Engineer: What is the target?

Analyst: A glutaredoxin, or possibly one domain of it, from a Deltaproteobacteria bacterium.

Engineer: The target's sequence is MSIFRRLFASRPSGPPEDPQDLARRLGVPAPDRRRKLVLYKFDSCPYCRRVLRTLDELAVEVDLRDTLQDRHHGTALFELTGRTQVPCLVIDGTPLFESSDIVDWLRSYAAHARAA

The starting binder, 66 residues long, is MTEEEIREFFRRNPFAKQELSNYLLSRSPRYRRMYDEEFRKIEGLGSSELFFDMLFRVNLRYFLEQ

Backbone model:
């Protein structure tokens, strides 16, 4: 196991945030079971691996789009955001960057919104 | 090739830094060493932005020192 995975896998996080508080803090649509979720990623990116592991742990299904394996996905990300940075979680068309913010959103979704 | 010419290349080709990094990591031990040195400096910070900035810096150094 890579040192990266061990470091990120062992880092505790606080309790899942309230969906409305999280939405205000991050400026994205609140966690809600009806959201359409797309994750832009590529597998050798360590921060993408963190988000992918979180999805597996939470059993959250997301439309996965690899930007290096498929140029159309890279183009779509760039047309939407003007950036090539991944991971990027797109929530009803609104992009959310940075793996820690994405993890916070997904934890809130799994805890508060998915079953609602 | 000057530093500014390399910078202009990456500006015109916004996916180049990750495409080249993905290609070079398995093919150039020198690239791999530079990458590992720089990644160690930022890996504890957990920032995707810093990671992509790092890819650009490593690529720039790699081509300038060619």
């Amino acid at each position: 196991m890579s040192i990266f995975r061990r470091l990120f896998a062992s880092r505790p996080s606080g309790p899942p945030e309230d969906p409305q508080d999280l939405a205000r803090r991050l400026g994205v649509p609140a966690p809600d079971r009806r959201r359409k979720l797309v994750l832009y990623k590529f597998d050798s990116c360590p921060y993408c691996r963190r988000v992918l592991r979180t999805l597996d742990e939470l059993a959250v299904e997301v439309d996965l789009r690899d930007t290096l394996q498929d140029r159309h996905h890279g183009t779509a990300l760039f047309e939407l955001t003007g950036r090539t940075q991944v991971p990027c979680l797109v929530i009803d068309g609104t992009p959310l960057f940075e793996s820690s913010d994405i993890v916070d959103w997904l934890r809130s979704y799994a805890a508060h919104a998915r079953a609602a | 090739m000057t530093e500014e010419e390399i910078r202009e290349f990456f500006r015109r080709n916004p996916f180049a830094k990750q495409e080249l990094s993905n290609y070079l990591l398995s093919r150039s031990p020198r690239y791999r060493r530079m990458y590992d040195e720089e990644f160690r400096k930022i890996e504890g910070l957990g920032s995707s932005e810093l990671f992509f900035d790092m890819l650009f810096r490593v690529n720039l150094r790699y081509f300038l020192e060619q």

Where is the site?

Analyst: It spans the target's loop residues F42, S44, C45, T67, L68, R83 through P87 and E98, plus helical P46, Y47, G74, F78 and S99. All structures and binding effects here are computed, not measured.

Engineer: Each round builds on the best design so far, the reference. Which binds more tightly, the F15W, I42E variant or the starting binder?

Analyst: The starting binder, by a wide predicted margin. Its F15, in helix 2, rests against the target's G74, F78 and T84, while its I42, in helix 3, only grazes target Y47. Tryptophan may be too bulky, but the variant has no reliable pose to check.

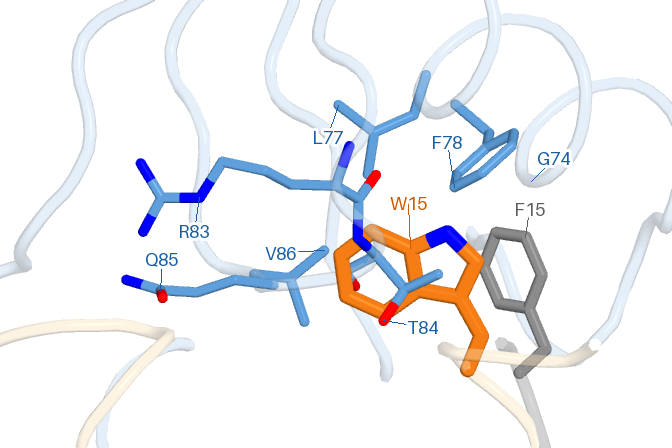
F15W overlaid on the reference pose near target G74, F78 and T84, with the old side chain gray, the new one orange and target residues blue. The close-ups each come from a single predicted structure, whose polar contacts are dashed; the text follows the consensus of the predictions, so the two can differ.

Engineer: Is binding diminished with F15L and I42G?

Analyst: Yes, greatly, in the prediction. Binder L15 touches target R71, G74 and T84 but loses F78, and binder G42 makes no lasting contact. A new hydrogen bond from the binder's G44 backbone to target Y47 apparently cannot compensate. Losing aromatic packing and loosening helix 3 with glycine could both contribute.

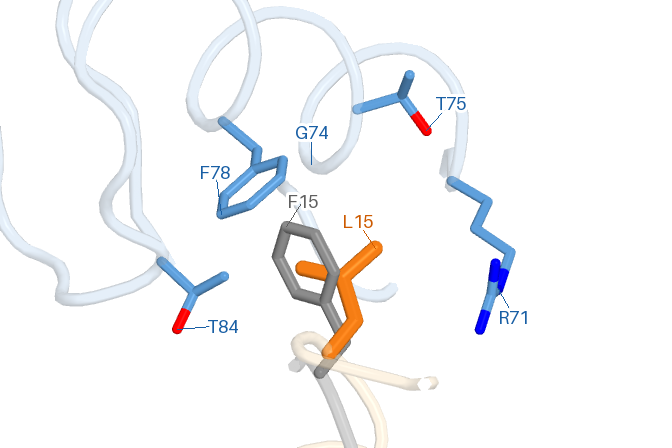
F15L with target R71, G74, F78 and T84.

Engineer: Do Q18K, I42M, G46S and F52Y strengthen or weaken the complex?

Analyst: They are predicted to weaken it sharply, leaving no dependable pose. In the reference, binder Q18 touches target F42 and hydrogen-bonds to the T84 backbone. Binder F52, in helix 4, lies against target F42, Q85 and V86, a partly greasy patch that may not accommodate tyrosine's hydroxyl. The other two positions scarcely touch the target.

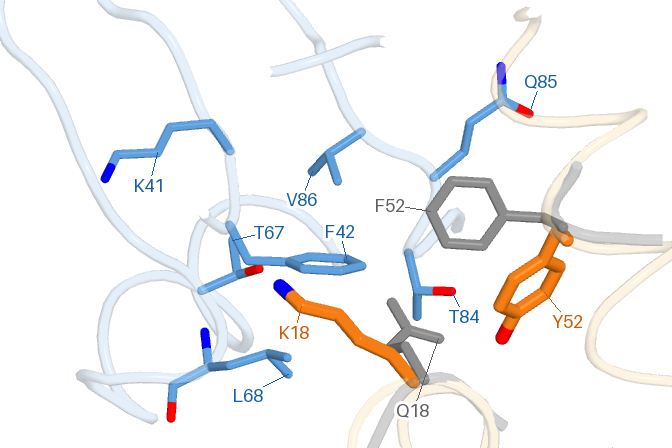
Q18K and F52Y overlaid on the reference pose near target F42, T84, Q85 and V86.

Engineer: Judge N22L with F52M: does binding drop?

Analyst: Yes, predicted binding drops. Binder N22, in helix 2, hydrogen-bonds to target S44 and packs against L68; leucine cannot make that bond and only brushes both. Binder M52 keeps phenylalanine's partners. Elsewhere, binder Q18 gains target L68, while binder F15 loses target F78.

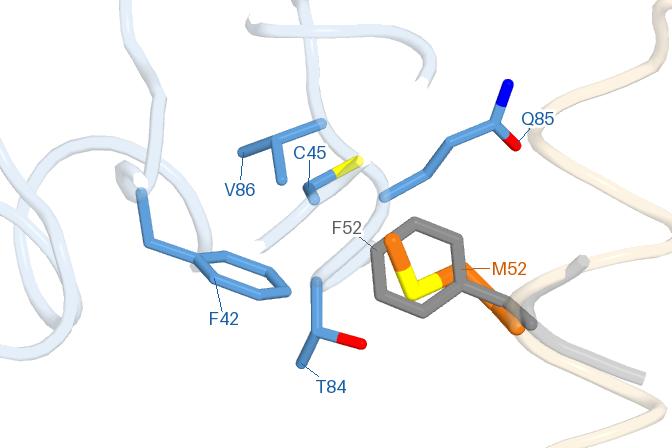
F52M with target F42, Q85 and V86.

Engineer: What would you expect from P14E, Q18A, I42A and F52Y?

Analyst: Expect much weaker binding, with no trustworthy pose. The binder's loop residue P14 sits against target F78 and T84, its backbone hydrogen-bonding to T84. Glutamate brings charge and flexibility there, while alanine strips binder position 18 of its polar group. Blame cannot be divided.

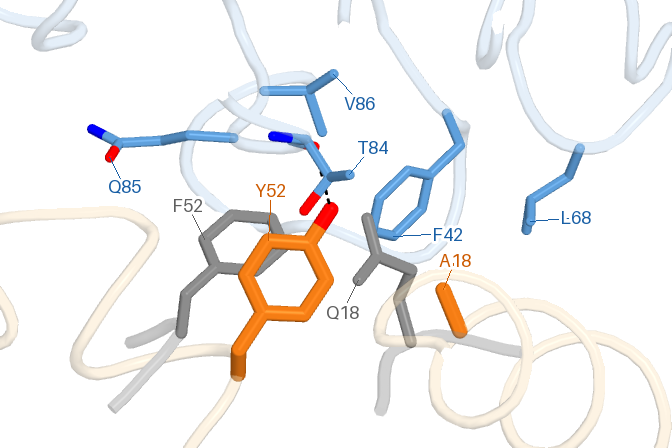
F52Y and Q18A with target F42, L68, T84, Q85 and V86.

Engineer: Hypothetically, would E43R, S47Y, S48N and F52Y make the binder worse or better?

Analyst: Far worse, as modelled, and its placement is uncertain. Binder E43 and S47 are peripheral, but S48, in helix 4, makes a backbone hydrogen bond to target E98. Larger neighbors might disturb that approach, though F52Y is again a suspect.

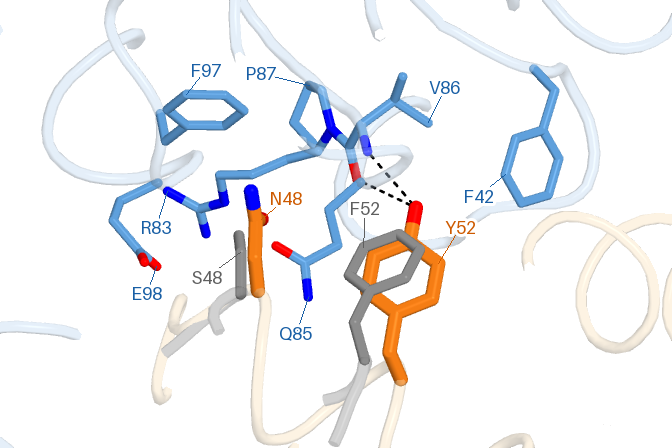
S48N and F52Y with target F42, Q85, V86 and E98.

Engineer: Which binds more tightly, the F39I, F52L variant or the reference?

Analyst: The reference, by far, in the prediction; the variant has no convincing pose. Binder F39, in helix 3, lies against target P46, and aromatic faces pack well on proline. Both replacements remain hydrophobic, so ring shape or size may matter at one or both positions.

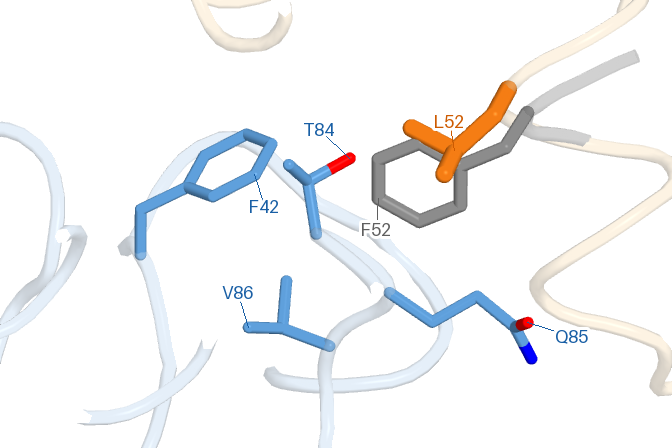
F52L with target F42, T84, Q85 and V86.

Engineer: Is binding diminished with F51K and F52L?

Analyst: Yes, severely, by prediction, with no reliable pose. Binder F51, in helix 4, covers target C45, P46 and Y47. Lysine puts a charge against that largely nonpolar surface just as the neighboring ring disappears.

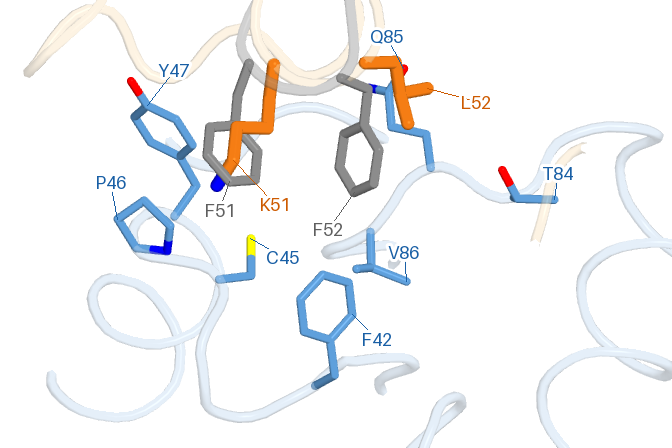
F51K and F52L overlaid on the reference pose near target F42, C45, P46, Y47 and V86.

Engineer: Do N22H and E49R strengthen or weaken the complex?

Analyst: They strengthen it, as computed, and this variant becomes the reference. Binder H22 keeps target L68 but lacks the S44 hydrogen bond. Binder E49, in helix 4, sat near the like-charged target E98, whereas arginine just grazes Q85 and E98. Relieved repulsion is a plausible cause, though neither substitution is isolated.

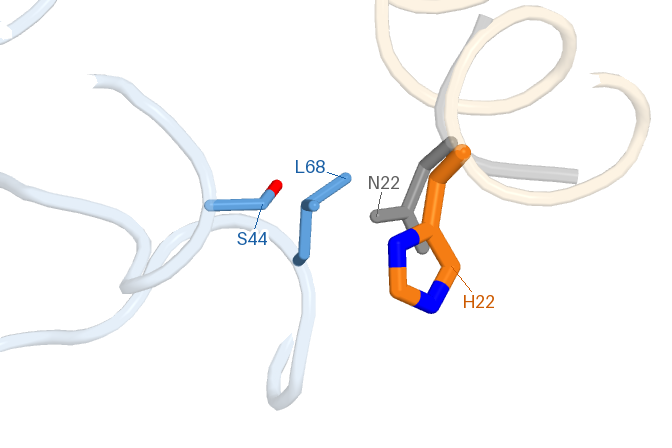
N22H with target S44 and L68.

Engineer: Judge E19T, E43F, S47P and F52D: does binding drop?

Analyst: Yes, it is predicted to drop. Binder position 19 loses its salt bridge to target R71. Binder D52 hydrogen-bonds to target T84 but gives up F42 and V86, and the binder's P14 loses its T84 bond. Binder P47 stays peripheral. New contacts, including binder F43 with target I3 and binder F15 and Q18 with target T67, seem insufficient compensation.

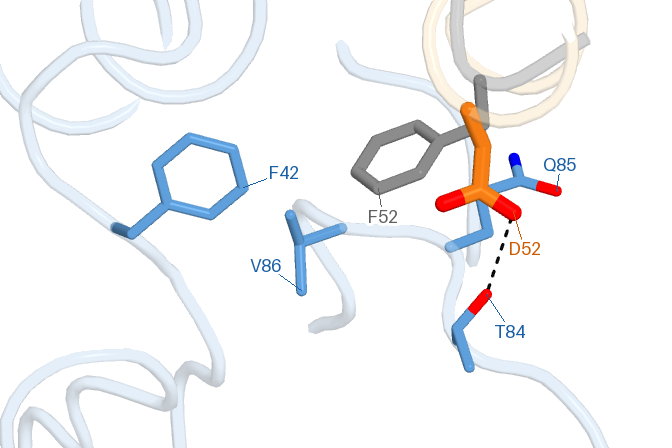
F52D with target F42, T84, Q85 and V86.

Engineer: What would you expect from Q18D and S26K?

Analyst: Expect weaker binding, likely. In the reference, binder Q18 now packs against target F42 and L68. The shorter aspartate keeps F42, loses L68 and hydrogen-bonds to T84, while binder P14 loses its backbone bond to that threonine. The binder's loop position 26 has no lasting target contact either way.

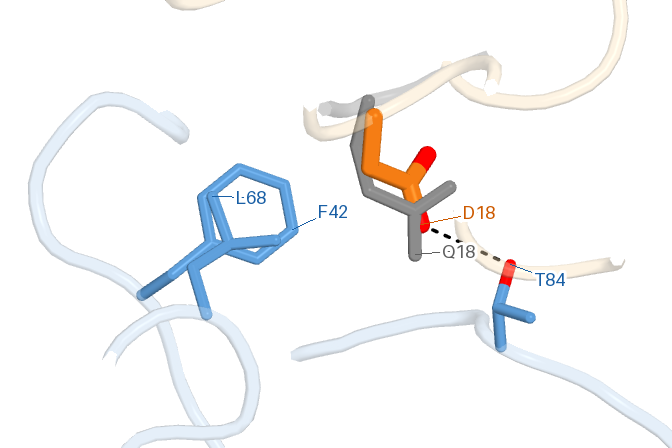
Q18D with target F42, L68 and T84.

Engineer: Would M1Q, Q18D, F51Y and F56L make the binder worse or better?

Analyst: Better, as modelled, so all four enter the reference. Binder Y51 keeps a ring over target C45, P46 and Y47. Binder D18 again bonds to target T84, while P14 and K17 lose their bonds to it. Binder H22 gains packing and a hydrogen bond with target S44, and positions 1 and 56 make no lasting contact. Q18D also appeared in the previous round, so its companions seem to matter.

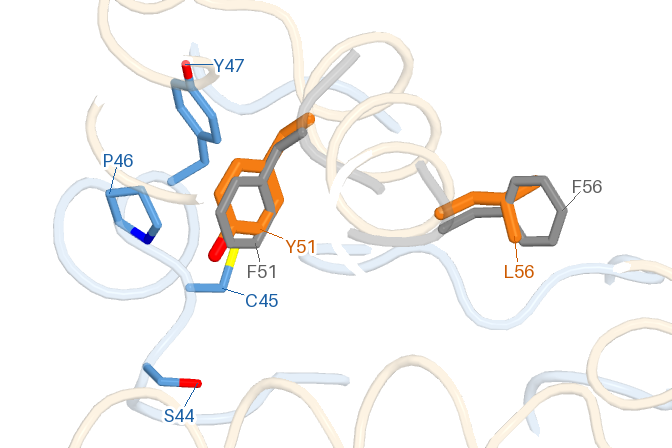
F51Y and F56L, with target S44, C45, P46 and Y47.

Engineer: Which binds more tightly, the F15H, L25V, S47N, S48W variant or the reference?

Analyst: The reference, by a large predicted margin; the variant cannot be placed reliably. Binder S48 now touches target Y47 and hydrogen-bonds to Q85 and E98, an arrangement tryptophan would probably crowd. Histidine also makes binder position 15 more polar beside target F78. Binder L25 and S47 make only glancing contacts.

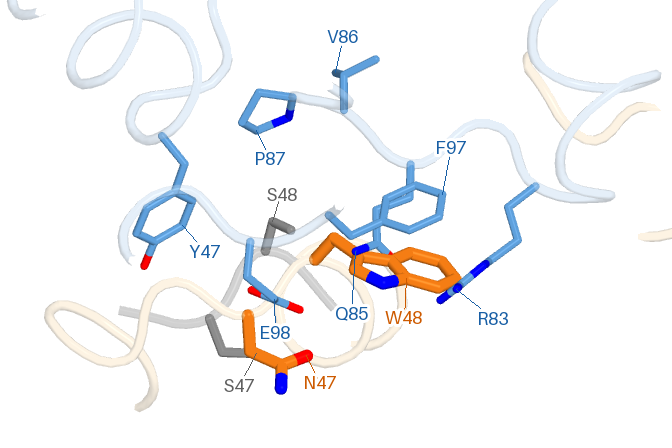
S48W and S47N overlaid on the reference pose near target Y47, Q85 and E98.

Engineer: Is binding diminished with L25N and N59G?

Analyst: Yes, heavily, in the prediction, and the binder docks differently. Its L25, in helix 2, only skims target S44, whereas N25 meets target Q85 in the new pose. Binder position 59, in helix 4, makes no lasting contact. Perhaps the leucine supports the binder's own fold.

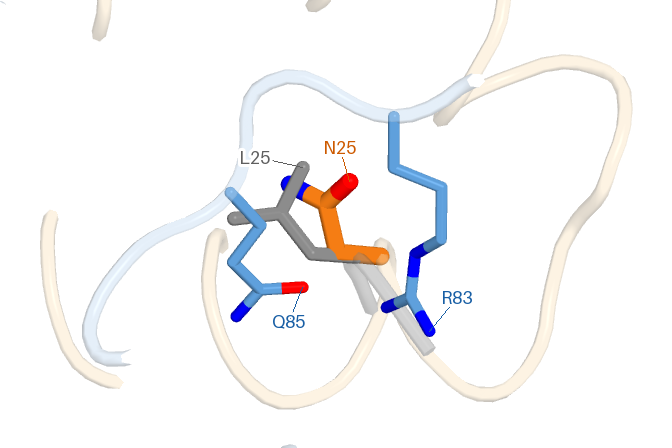
L25N with target R83 and Q85, the old binder overlaid on the new pose.

Engineer: Do D18H and Y51N strengthen or weaken the complex?

Analyst: They weaken the modelled complex greatly, leaving no credible pose. Histidine replaces the binder carboxylate that bonds to target T84, and asparagine is probably too small and polar to cover target C45, P46 and Y47. Either could be responsible.

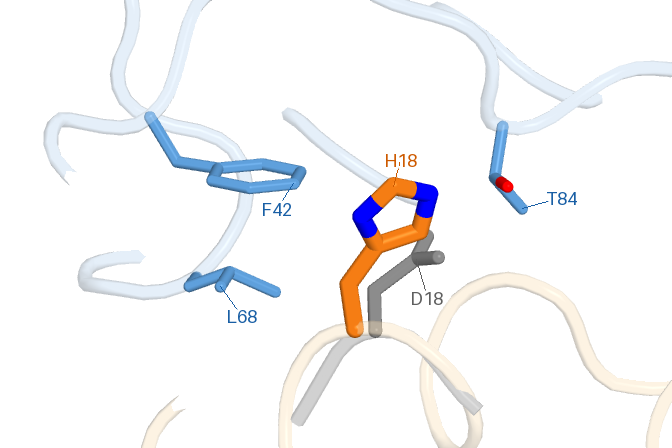
D18H overlaid on the reference pose near target F42, L68 and T84.

Engineer: Judge F15A with L25I: does binding drop?

Analyst: Yes, predicted binding drops steeply, and the pose is unresolved. Alanine's methyl group can hardly span target G74, F78 and T84 as the binder's phenylalanine does. L25I looks milder, but β-branching could disturb helix 2.

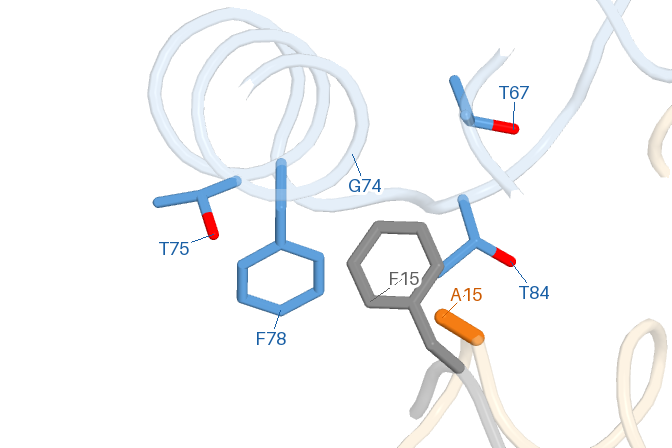
F15A overlaid on the reference pose near target G74, F78 and T84.

Engineer: What would you expect from Y35P and E43L?

Analyst: Expect far weaker binding, without a dependable pose. Both binder positions lie in helix 3, with Y35 brushing target S44 and P46, and E43 brushing Y47. Such light contacts explain little, but proline may break the helix that carries binder F39.

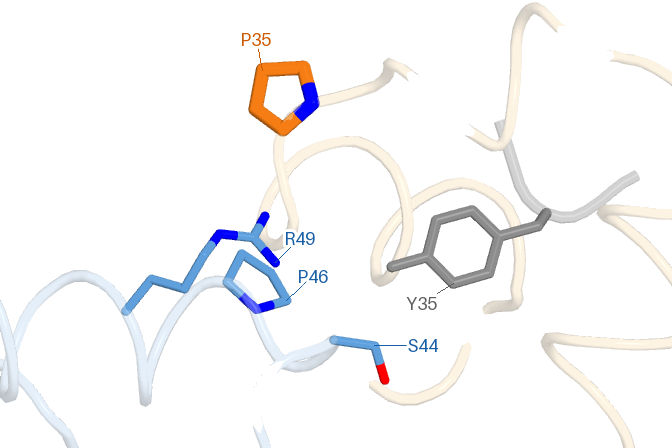
Y35P overlaid on the reference pose near target S44, P46 and R49.

Engineer: Would P14Y and F39I make the binder worse or better?

Analyst: Much worse, as computed, with no firm placement. The reference sets its P14 against target F78 and its F39 against target P46 and Y47. Tyrosine removes proline's loop constraint, and isoleucine again removes a flat ring; both might cost packing.

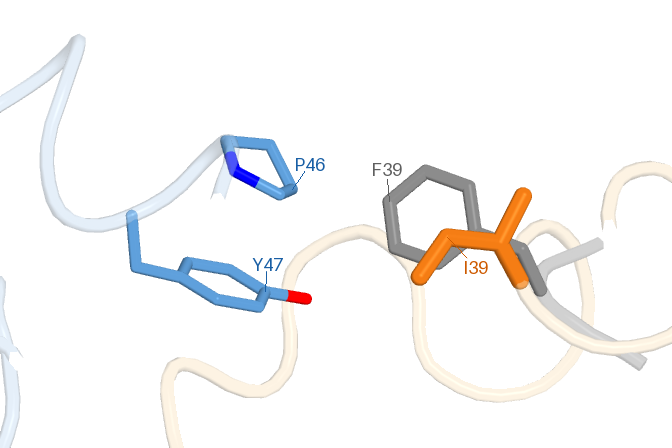
F39I overlaid on the reference pose near target P46 and Y47.

Engineer: Which binds more tightly, the S26K, N59G variant or the reference?

Analyst: The variant, by a wide predicted margin, and it becomes the reference. Neither position has a lasting target contact before or after. Elsewhere, binder K17 regains its hydrogen bond to target T84, binder F52 adds packing against T84, and binder H22 loses packing against target S44. The effect seems indirect, and contacts do not explain its size. Each substitution earlier accompanied a predicted loss, so context appears important.

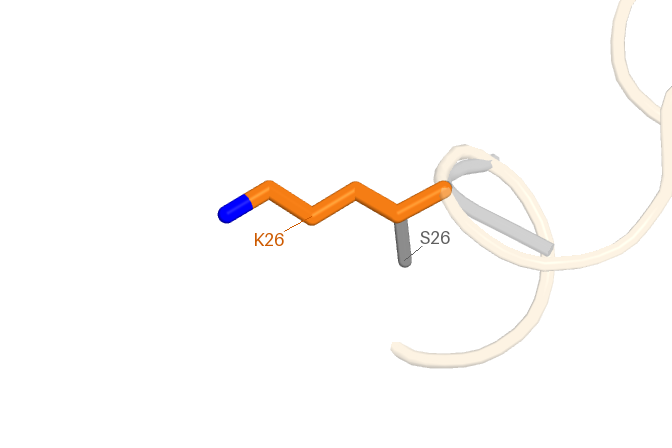
S26K, with no target residue close enough to be drawn.

Engineer: Which design is best overall?

Analyst: That one, predicted to bind far better than the start, with a confidently modelled interface. It carries M1Q, Q18D, N22H, S26K, E49R, F51Y, F56L and N59G.

Its sequence is QTEEEIREFFRRNPFAKDELSHYLLKRSPRYRRMYDEEFRKIEGLGSSRLYFDMLLRVGLRYFLEQ

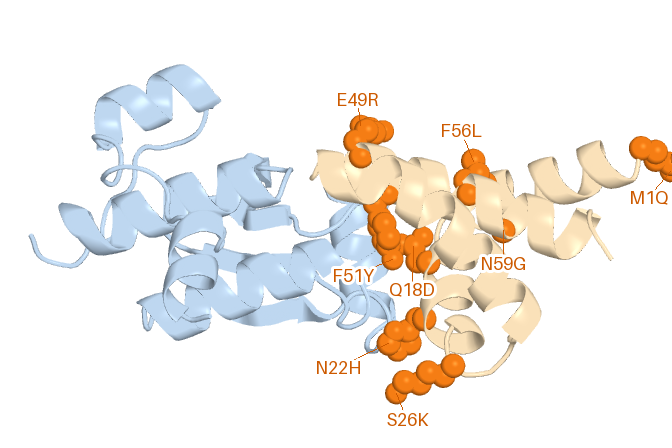
The final complex, with the target pale blue, the binder pale orange and side chains that differ from the start as orange spheres.

Engineer: What does this target want from a binder?

Analyst: The predictions favor four binder aromatics: F15 on target G74, F78 and T84; F39 on target P46 and Y47; tyrosine or phenylalanine at 51 over target C45, P46 and Y47; and F52 on target F42, T84, Q85 and V86. Binder P14 adds packing against target F78.

Around these, they favor hydrogen bonds from binder K17 and D18 to target T84, from binder H22 to target S44, and from a small binder S48 to target Q85 and E98. At binder position 49, near target E98, arginine appears preferable to glutamate, despite the target's nearby R83.

They disfavor replacing F15, F39 or F52, removing the ring at 51, enlarging S48, changing L25 or putting proline at 35. Every round combined substitutions, so these preferences remain inferences.